User: The target is "lactoylglutathione lyase and related lyase" from Pseudomonadota.

Target sequence: MRIEHVNLIVTDIDASIRFYQAAMPHWSVRASGEMDWYGRHRHWVHFGDDYHYLTLNDHGDGRDRLQLMHQVGVAHVGIEISSVDQLLERMEQAGYTPHQQGKGDERQNAYFLDPDGTEIEFVQYFSDQPDVRNR

Starting nanobody, numbered sequentially: QVQLVETGGGLVQAGGSLRLSCAASGNFTNPAVMGWFRQAPGKQRELVAAITINGLITYADSVKGRFTISRDNTKGSVYLQMNSLKPEDTAVYYCAARGTTLYGGPIYYWGRGTQVTVSS

This is the structural model for those sequences.
Amino acid sequence: MRIEHVNLIVTDIDASIRFYQAAMPHWSVRASGEMDWYGRHRHWVHFGDDYHYLTLNDHGDGRDRLQLMHQVGVAHVGIEISSVDQLLERMEQAGYTPHQQGKGDERQNAYFLDPDGTEIEFVQYFSDQPDVRNR
Amino acid sequence: QVQLVETGGGLVQAGGSLRLSCAASGNFTNPAVMGWFRQAPGKQRELVAAITINGLITYADSVKGRFTISRDNTKGSVYLQMNSLKPEDTAVYYCAARGTTLYGGPIYYWGRGTQVTVSS
């Protein structure tokens, strides 16, 4: 079993794609569609590789609660990548700046806000051994 | 240690303006989200405004068009310009921030609050 996808409601699918493609350049739109949903015209995409993806939906209004308080909900989403150093270079070239990053013996990570304020952690593990990865 | 310190509160006549400031002490300079809450006597604390490090802004409906939030990411400071103040804006205003720990847990900070009193 694994987390197969995360579904995000966003204000602008193209802005979201630009952000996530800067981070994962090999990702692409794998499927898309439109539907009328209770009077709202909705677009959706599956953005990812052959096995992993984000669903992006544009039918939302307003903004997320921005997680400023101690409220129940998703704090952030983690994405494993092969190199945080290369990620940071790609994101800087695309104009995105992390608000937190660090490197330890077991992993390196960097945190970004996407265009709608969703916090994404990009993480690189230096070992494939479970007990090392979970230190 | 990180401490949030609010300044700029006080007594003002209806229709007047105040500017609140909040600065962090210690090694806290760039939280993902900063904002302002208020609590009037006998009421629950409510969000007034929030701003993310990448510039997304939310206002409570009751203050839209009258209040303006901003932040200085180099100082780790957040500001609230309050114009056209009304007696119902009377409350203790709290600065708040959400930081991110290295291993993915959010961390939340509150200031001690500053009193804003709007006389009729």

Reply: Every structure here, and every gain, loss or lack of effect, is computed rather than measured.

User: Y108, in the binder's CDR3, rests against target L68, M69 and H70. Can Y108→D be regarded as beneficial for predicted engagement of the target?

Reply: No, it is predicted to be detrimental relative to the template, meaning the best design so far. Aspartate touches target M69 and hydrogen-bonds to its backbone, but leaves L68 and H70. A short, charged side chain probably covers this largely nonpolar patch poorly.

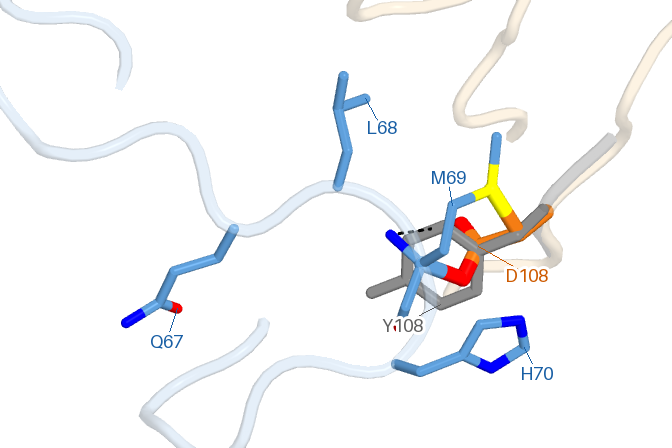
Y108→D beside target Q67, L68, M69 and H70, with the old side chain gray, the new one orange and target residues blue. Only one of the repeated predictions is pictured each time, with dashes for its possible hydrogen bonds; the text counts only contacts that most of the models share.

User: CDR3 residue T100 contacts target Q100, Y111 and E119, hydrogen-bonding to E119 and, through its backbone, to Q100. After T100→A, is the nanobody expected to bind more or less avidly?

Reply: Less avidly, by the prediction. Alanine still meets target Q100 and Y111, but the bond to Q100 and all contact with E119 disappear. Neighboring binder residues T101 and L102 pick up contacts, apparently too little to replace threonine's fit.

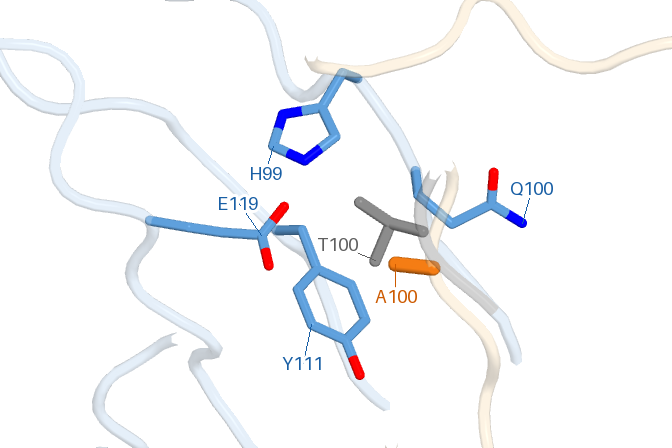
T100→A with target H99, Q100, Y111 and E119.

User: R98 in CDR3 lies along target Q67 and L68, hydrogen-bonds to the Q67 backbone and forms a salt bridge with E119. Does R98→N sacrifice predicted binding strength?

Reply: Yes, computed strength is sacrificed. Asparagine bonds to the backbones of target Q67 and M69 and touches L68 and M69, but the salt bridge is gone. These neutral interactions seem a poor exchange for the charge pair.

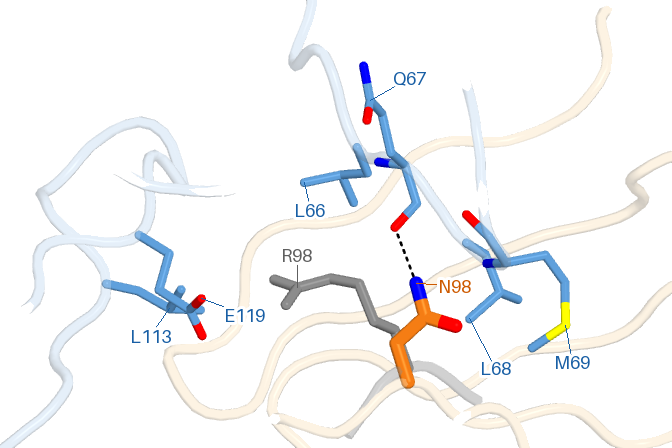
R98→N with target Q67, L68, M69 and E119.

User: R98→K keeps a positive charge where arginine pairs with target E119. Does the model regard it as beneficial?

Reply: No, it is modelled as detrimental. Lysine stays against target Q67 and L68, yet forms neither the salt bridge nor the hydrogen bond to Q67. Charge alone appears insufficient, and arginine's reach and broad guanidinium group probably matter.

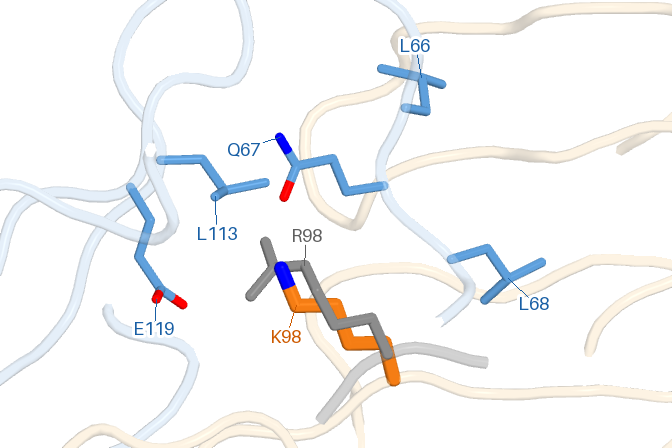
R98→K with target Q67, L68 and E119.

User: L56 in CDR2 leans on target D116. After L56→F, is modelled binding more or less avid?

Reply: Far less avid, the prediction suggests. The mutant cannot be placed reliably on the target, so there are no new contacts to interpret. The ring may be too bulky for this spot, but that is conjecture.

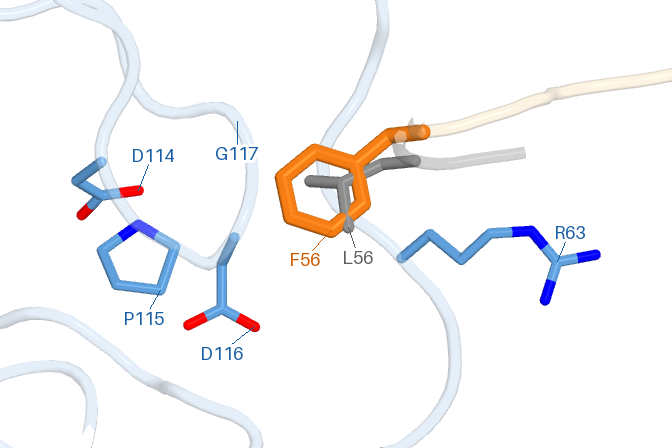
L56→F with target R63, D114, P115 and D116.

User: Y108→W enlarges the CDR3 ring that covers target L68, M69 and H70. Does it cost predicted strength?

Reply: Yes, predicted strength falls. Tryptophan touches target Q67 and L68 but gives up M69 and H70. Binder L47 gains contact with target L68, while binder F37 and A96 lose it. The larger ring seems to disturb the fit around this loop.

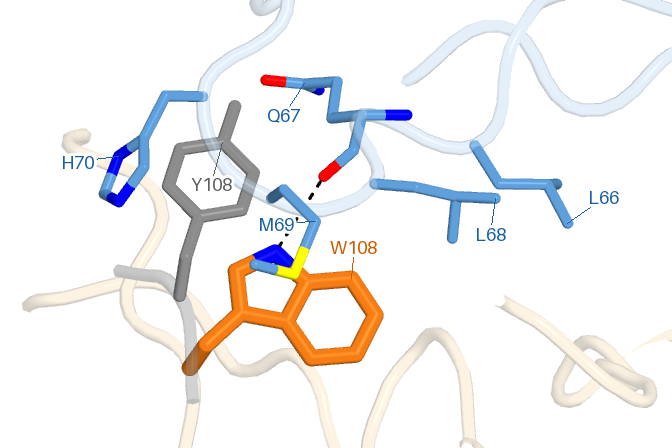
Y108→W with target Q67, L68, M69 and H70.

User: T100→N puts another polar residue in CDR3, where threonine meets target Q100, Y111 and E119. Can it be counted as a predicted benefit?

Reply: No, the computed effect is detrimental. Asparagine keeps the hydrogen bonds to target Q100 and E119 and still touches Y111, but no longer nestles against Q100 or E119. This suggests that shape matters alongside hydrogen bonding.

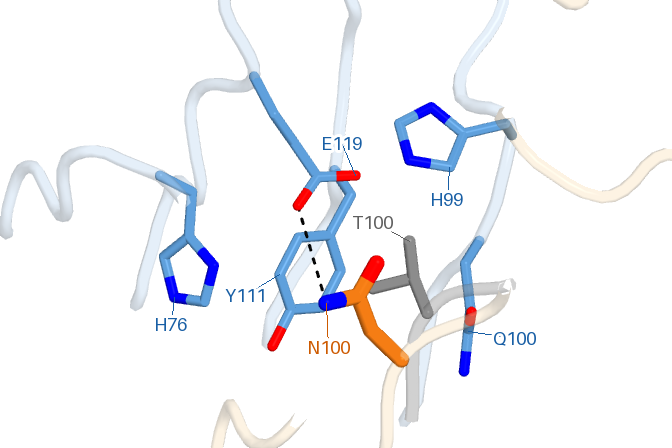
T100→N with target H99, Q100, Y111 and E119.

User: T100→S retains the hydroxyl that bonds to target E119 and removes only a methyl group. Is the mutant expected to bind more or less avidly?

Reply: Less avidly, it seems from the model. Serine bonds to target E119 and touches Q100 and Y111, but loses the close packing with E119 and the backbone bond to Q100. Alanine and asparagine lose that E119 packing too, so threonine's branched shape probably helps seat this stretch of CDR3.

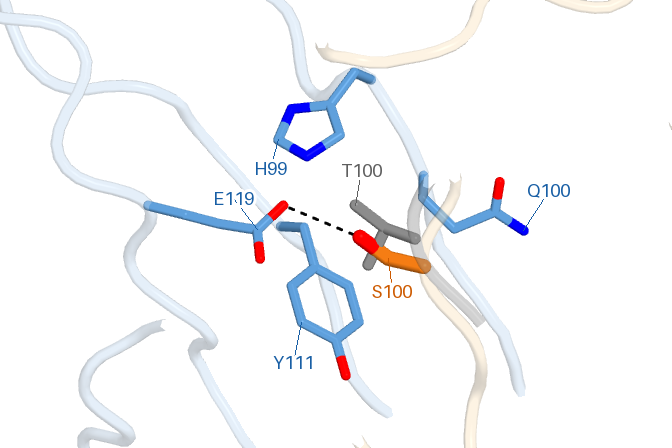
T100→S with target H99, Q100, Y111 and E119.

User: G35 in CDR1 only grazes target L68. Does G35→F sacrifice computed strength?

Reply: Yes, some predicted strength is lost, so the starting nanobody remains the template. Phenylalanine reaches target L68 and M69, but binder V33, F37 and A96 all lose touch with L68. Glycine likely leaves room for the target leucine to settle among them.

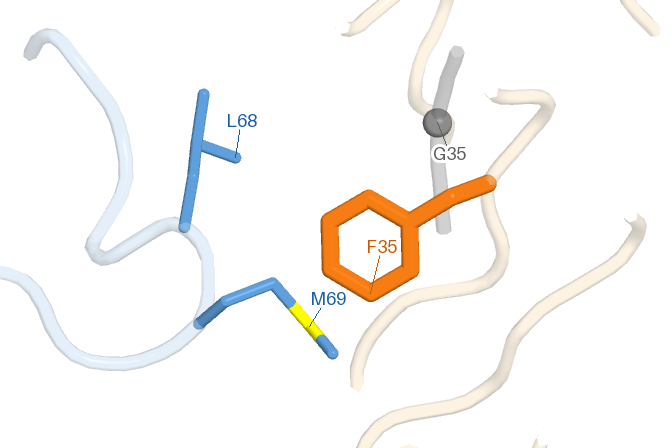
G35→F with target L68 and M69.

User: The backbone of G104 in CDR3 hydrogen-bonds to target H76 and Y111. Can G104→E be regarded as beneficial for modelled engagement?

Reply: Yes, it is predicted to be beneficial, and this mutant becomes the template. Glutamate loses those bonds and makes no consistent contact with the target, while binder A50 comes to touch target L66. The contacts do not readily explain the gain. Reduced loop flexibility or the added negative charge might contribute.

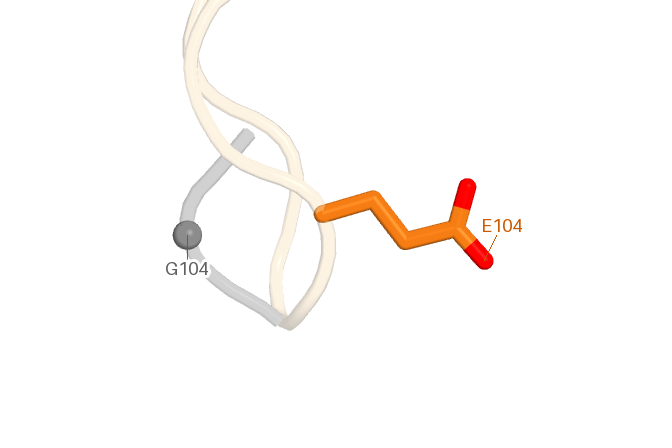
G104→E, with the old binder laid onto the new pose and no target residue close enough to draw.

User: I53 in CDR2 sits against target H99 and L113. After I53→V, is predicted binding more or less avid?

Reply: More avid, according to the prediction, so V53 joins E104 in the template. Valine touches the same target residues with one carbon fewer. The smaller branched side chain may fit more comfortably against these strands, though the unchanged contacts cannot confirm that.

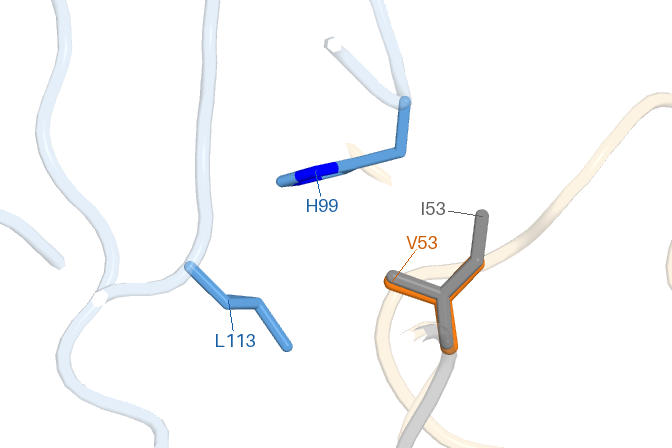
I53→V with target H99 and L113.

User: In this template, binder Y108 covers target L68, M69 and H70 and also hydrogen-bonds to the M69 backbone. Does Y108→I sacrifice predicted strength?

Reply: Yes, a great deal of computed strength is sacrificed. Isoleucine touches the same target residues, without the hydrogen bond. The contacts say little about why the loss is so large, but a branched aliphatic group may be a poor stand-in for a flat ring.

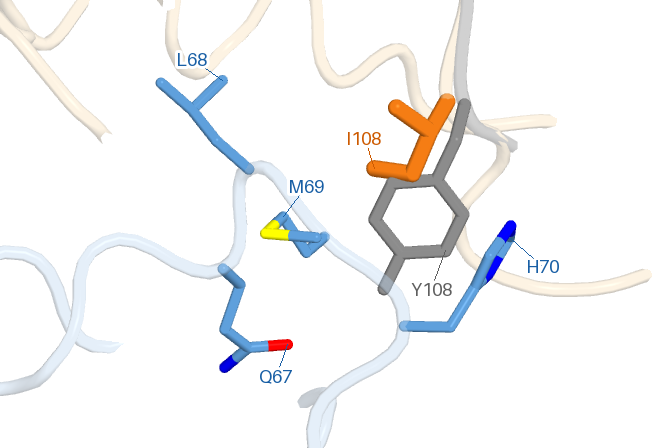
Y108→I with target Q67, L68, M69 and H70.

User: G105 in CDR3 has no lasting contact with the target. Is G105→R beneficial in the model?

Reply: No, it is predicted to be strongly detrimental. Arginine finds no stable partner either. Binder R98, L102 and Y103 gain contacts, but binder T100 loses its packing against target E119 and the hydrogen bonds it makes in the template to H99 and E119. Glycine may permit a loop shape that keeps T100 in place.

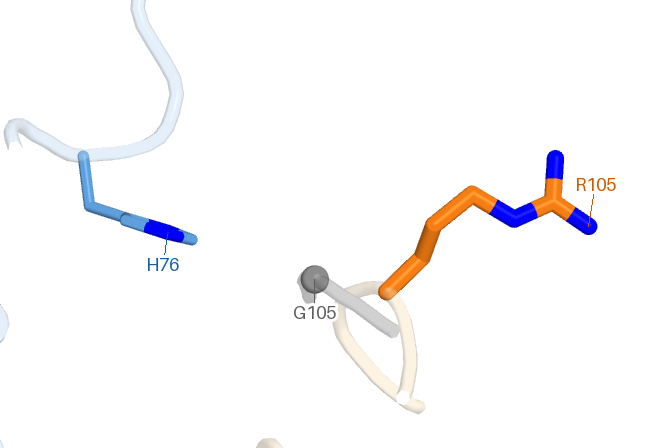
G105→R with target H76.

User: V53 in CDR2 contacts target H99 and L113. After V53→L, is the nanobody expected to bind more or less avidly?

Reply: Less avidly, as computed, so valine stays. Leucine keeps target H99 but loses L113, as does the adjacent binder T52. Valine and isoleucine both branch at the beta carbon and both touch L113, which suggests that leucine branches too far out for this site.

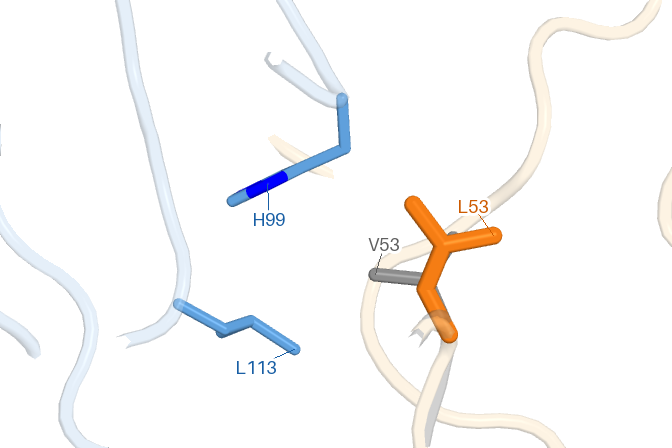
V53→L with target H99 and L113.

User: Y108→F removes the hydroxyl from the CDR3 tyrosine that lies on target L68, M69 and H70 and bonds to the M69 backbone. Does it sacrifice modelled strength?

Reply: No, predicted strength is roughly preserved, and the template keeps tyrosine. Phenylalanine covers the same target residues without the hydrogen bond, so that bond appears dispensable. Together with the aspartate, tryptophan and isoleucine mutants, this points to a six-membered aromatic ring as the useful feature.

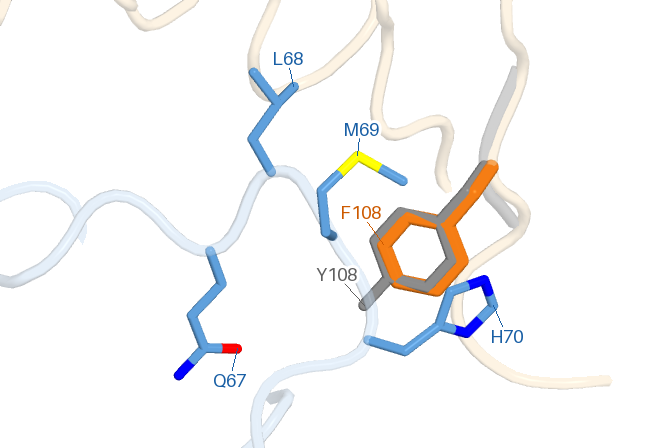
Y108→F with target Q67, L68, M69 and H70.

User: Which design comes out best overall?

Reply: The template carrying G104→E and I53→V. It is predicted to be far better than the starting nanobody, with moderate confidence in the modelled interface.

Its sequence is: QVQLVETGGGLVQAGGSLRLSCAASGNFTNPAVMGWFRQAPGKQRELVAAITVNGLITYADSVKGRFTISRDNTKGSVYLQMNSLKPEDTAVYYCAARGTTLYEGPIYYWGRGTQVTVSS

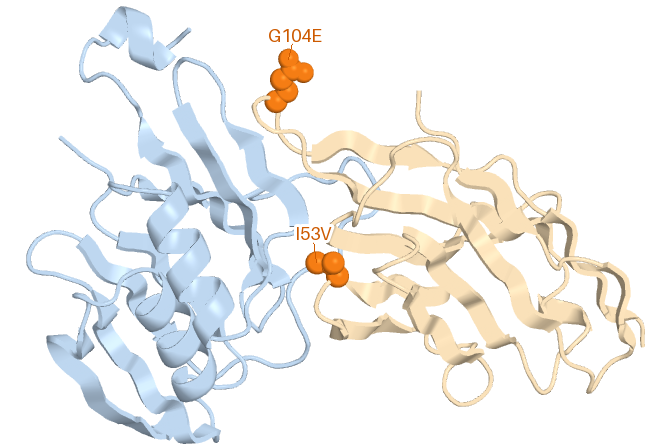
The whole final complex, with the target pale blue, the binder pale orange and the side chains from G104→E and I53→V as orange spheres.

User: What does this target want from a binder?

Reply: The predictions favor a close, largely nonpolar fit around the target loop from L66 to H70. That means tyrosine or phenylalanine at binder position 108, and room at position 35, where glycine lets binder V33, F37 and A96 meet target L68.

Around target E119, they favor arginine at binder position 98 for the salt bridge and threonine at 100 for combined hydrogen bonding and packing. Even lysine and serine, their close relatives, fall short. Against target H99 and L113, they prefer a small beta-branched side chain at binder position 53, with valine ahead of isoleucine and leucine. Glutamate is favored over glycine at binder position 104, although it has no steady partner.

The largest predicted penalties come from phenylalanine at binder position 56, arginine at 105 and isoleucine at 108, so L56, G105 and the ring at 108 are worth keeping. More broadly, the predictions discourage added bulk that gains new contacts by displacing existing ones.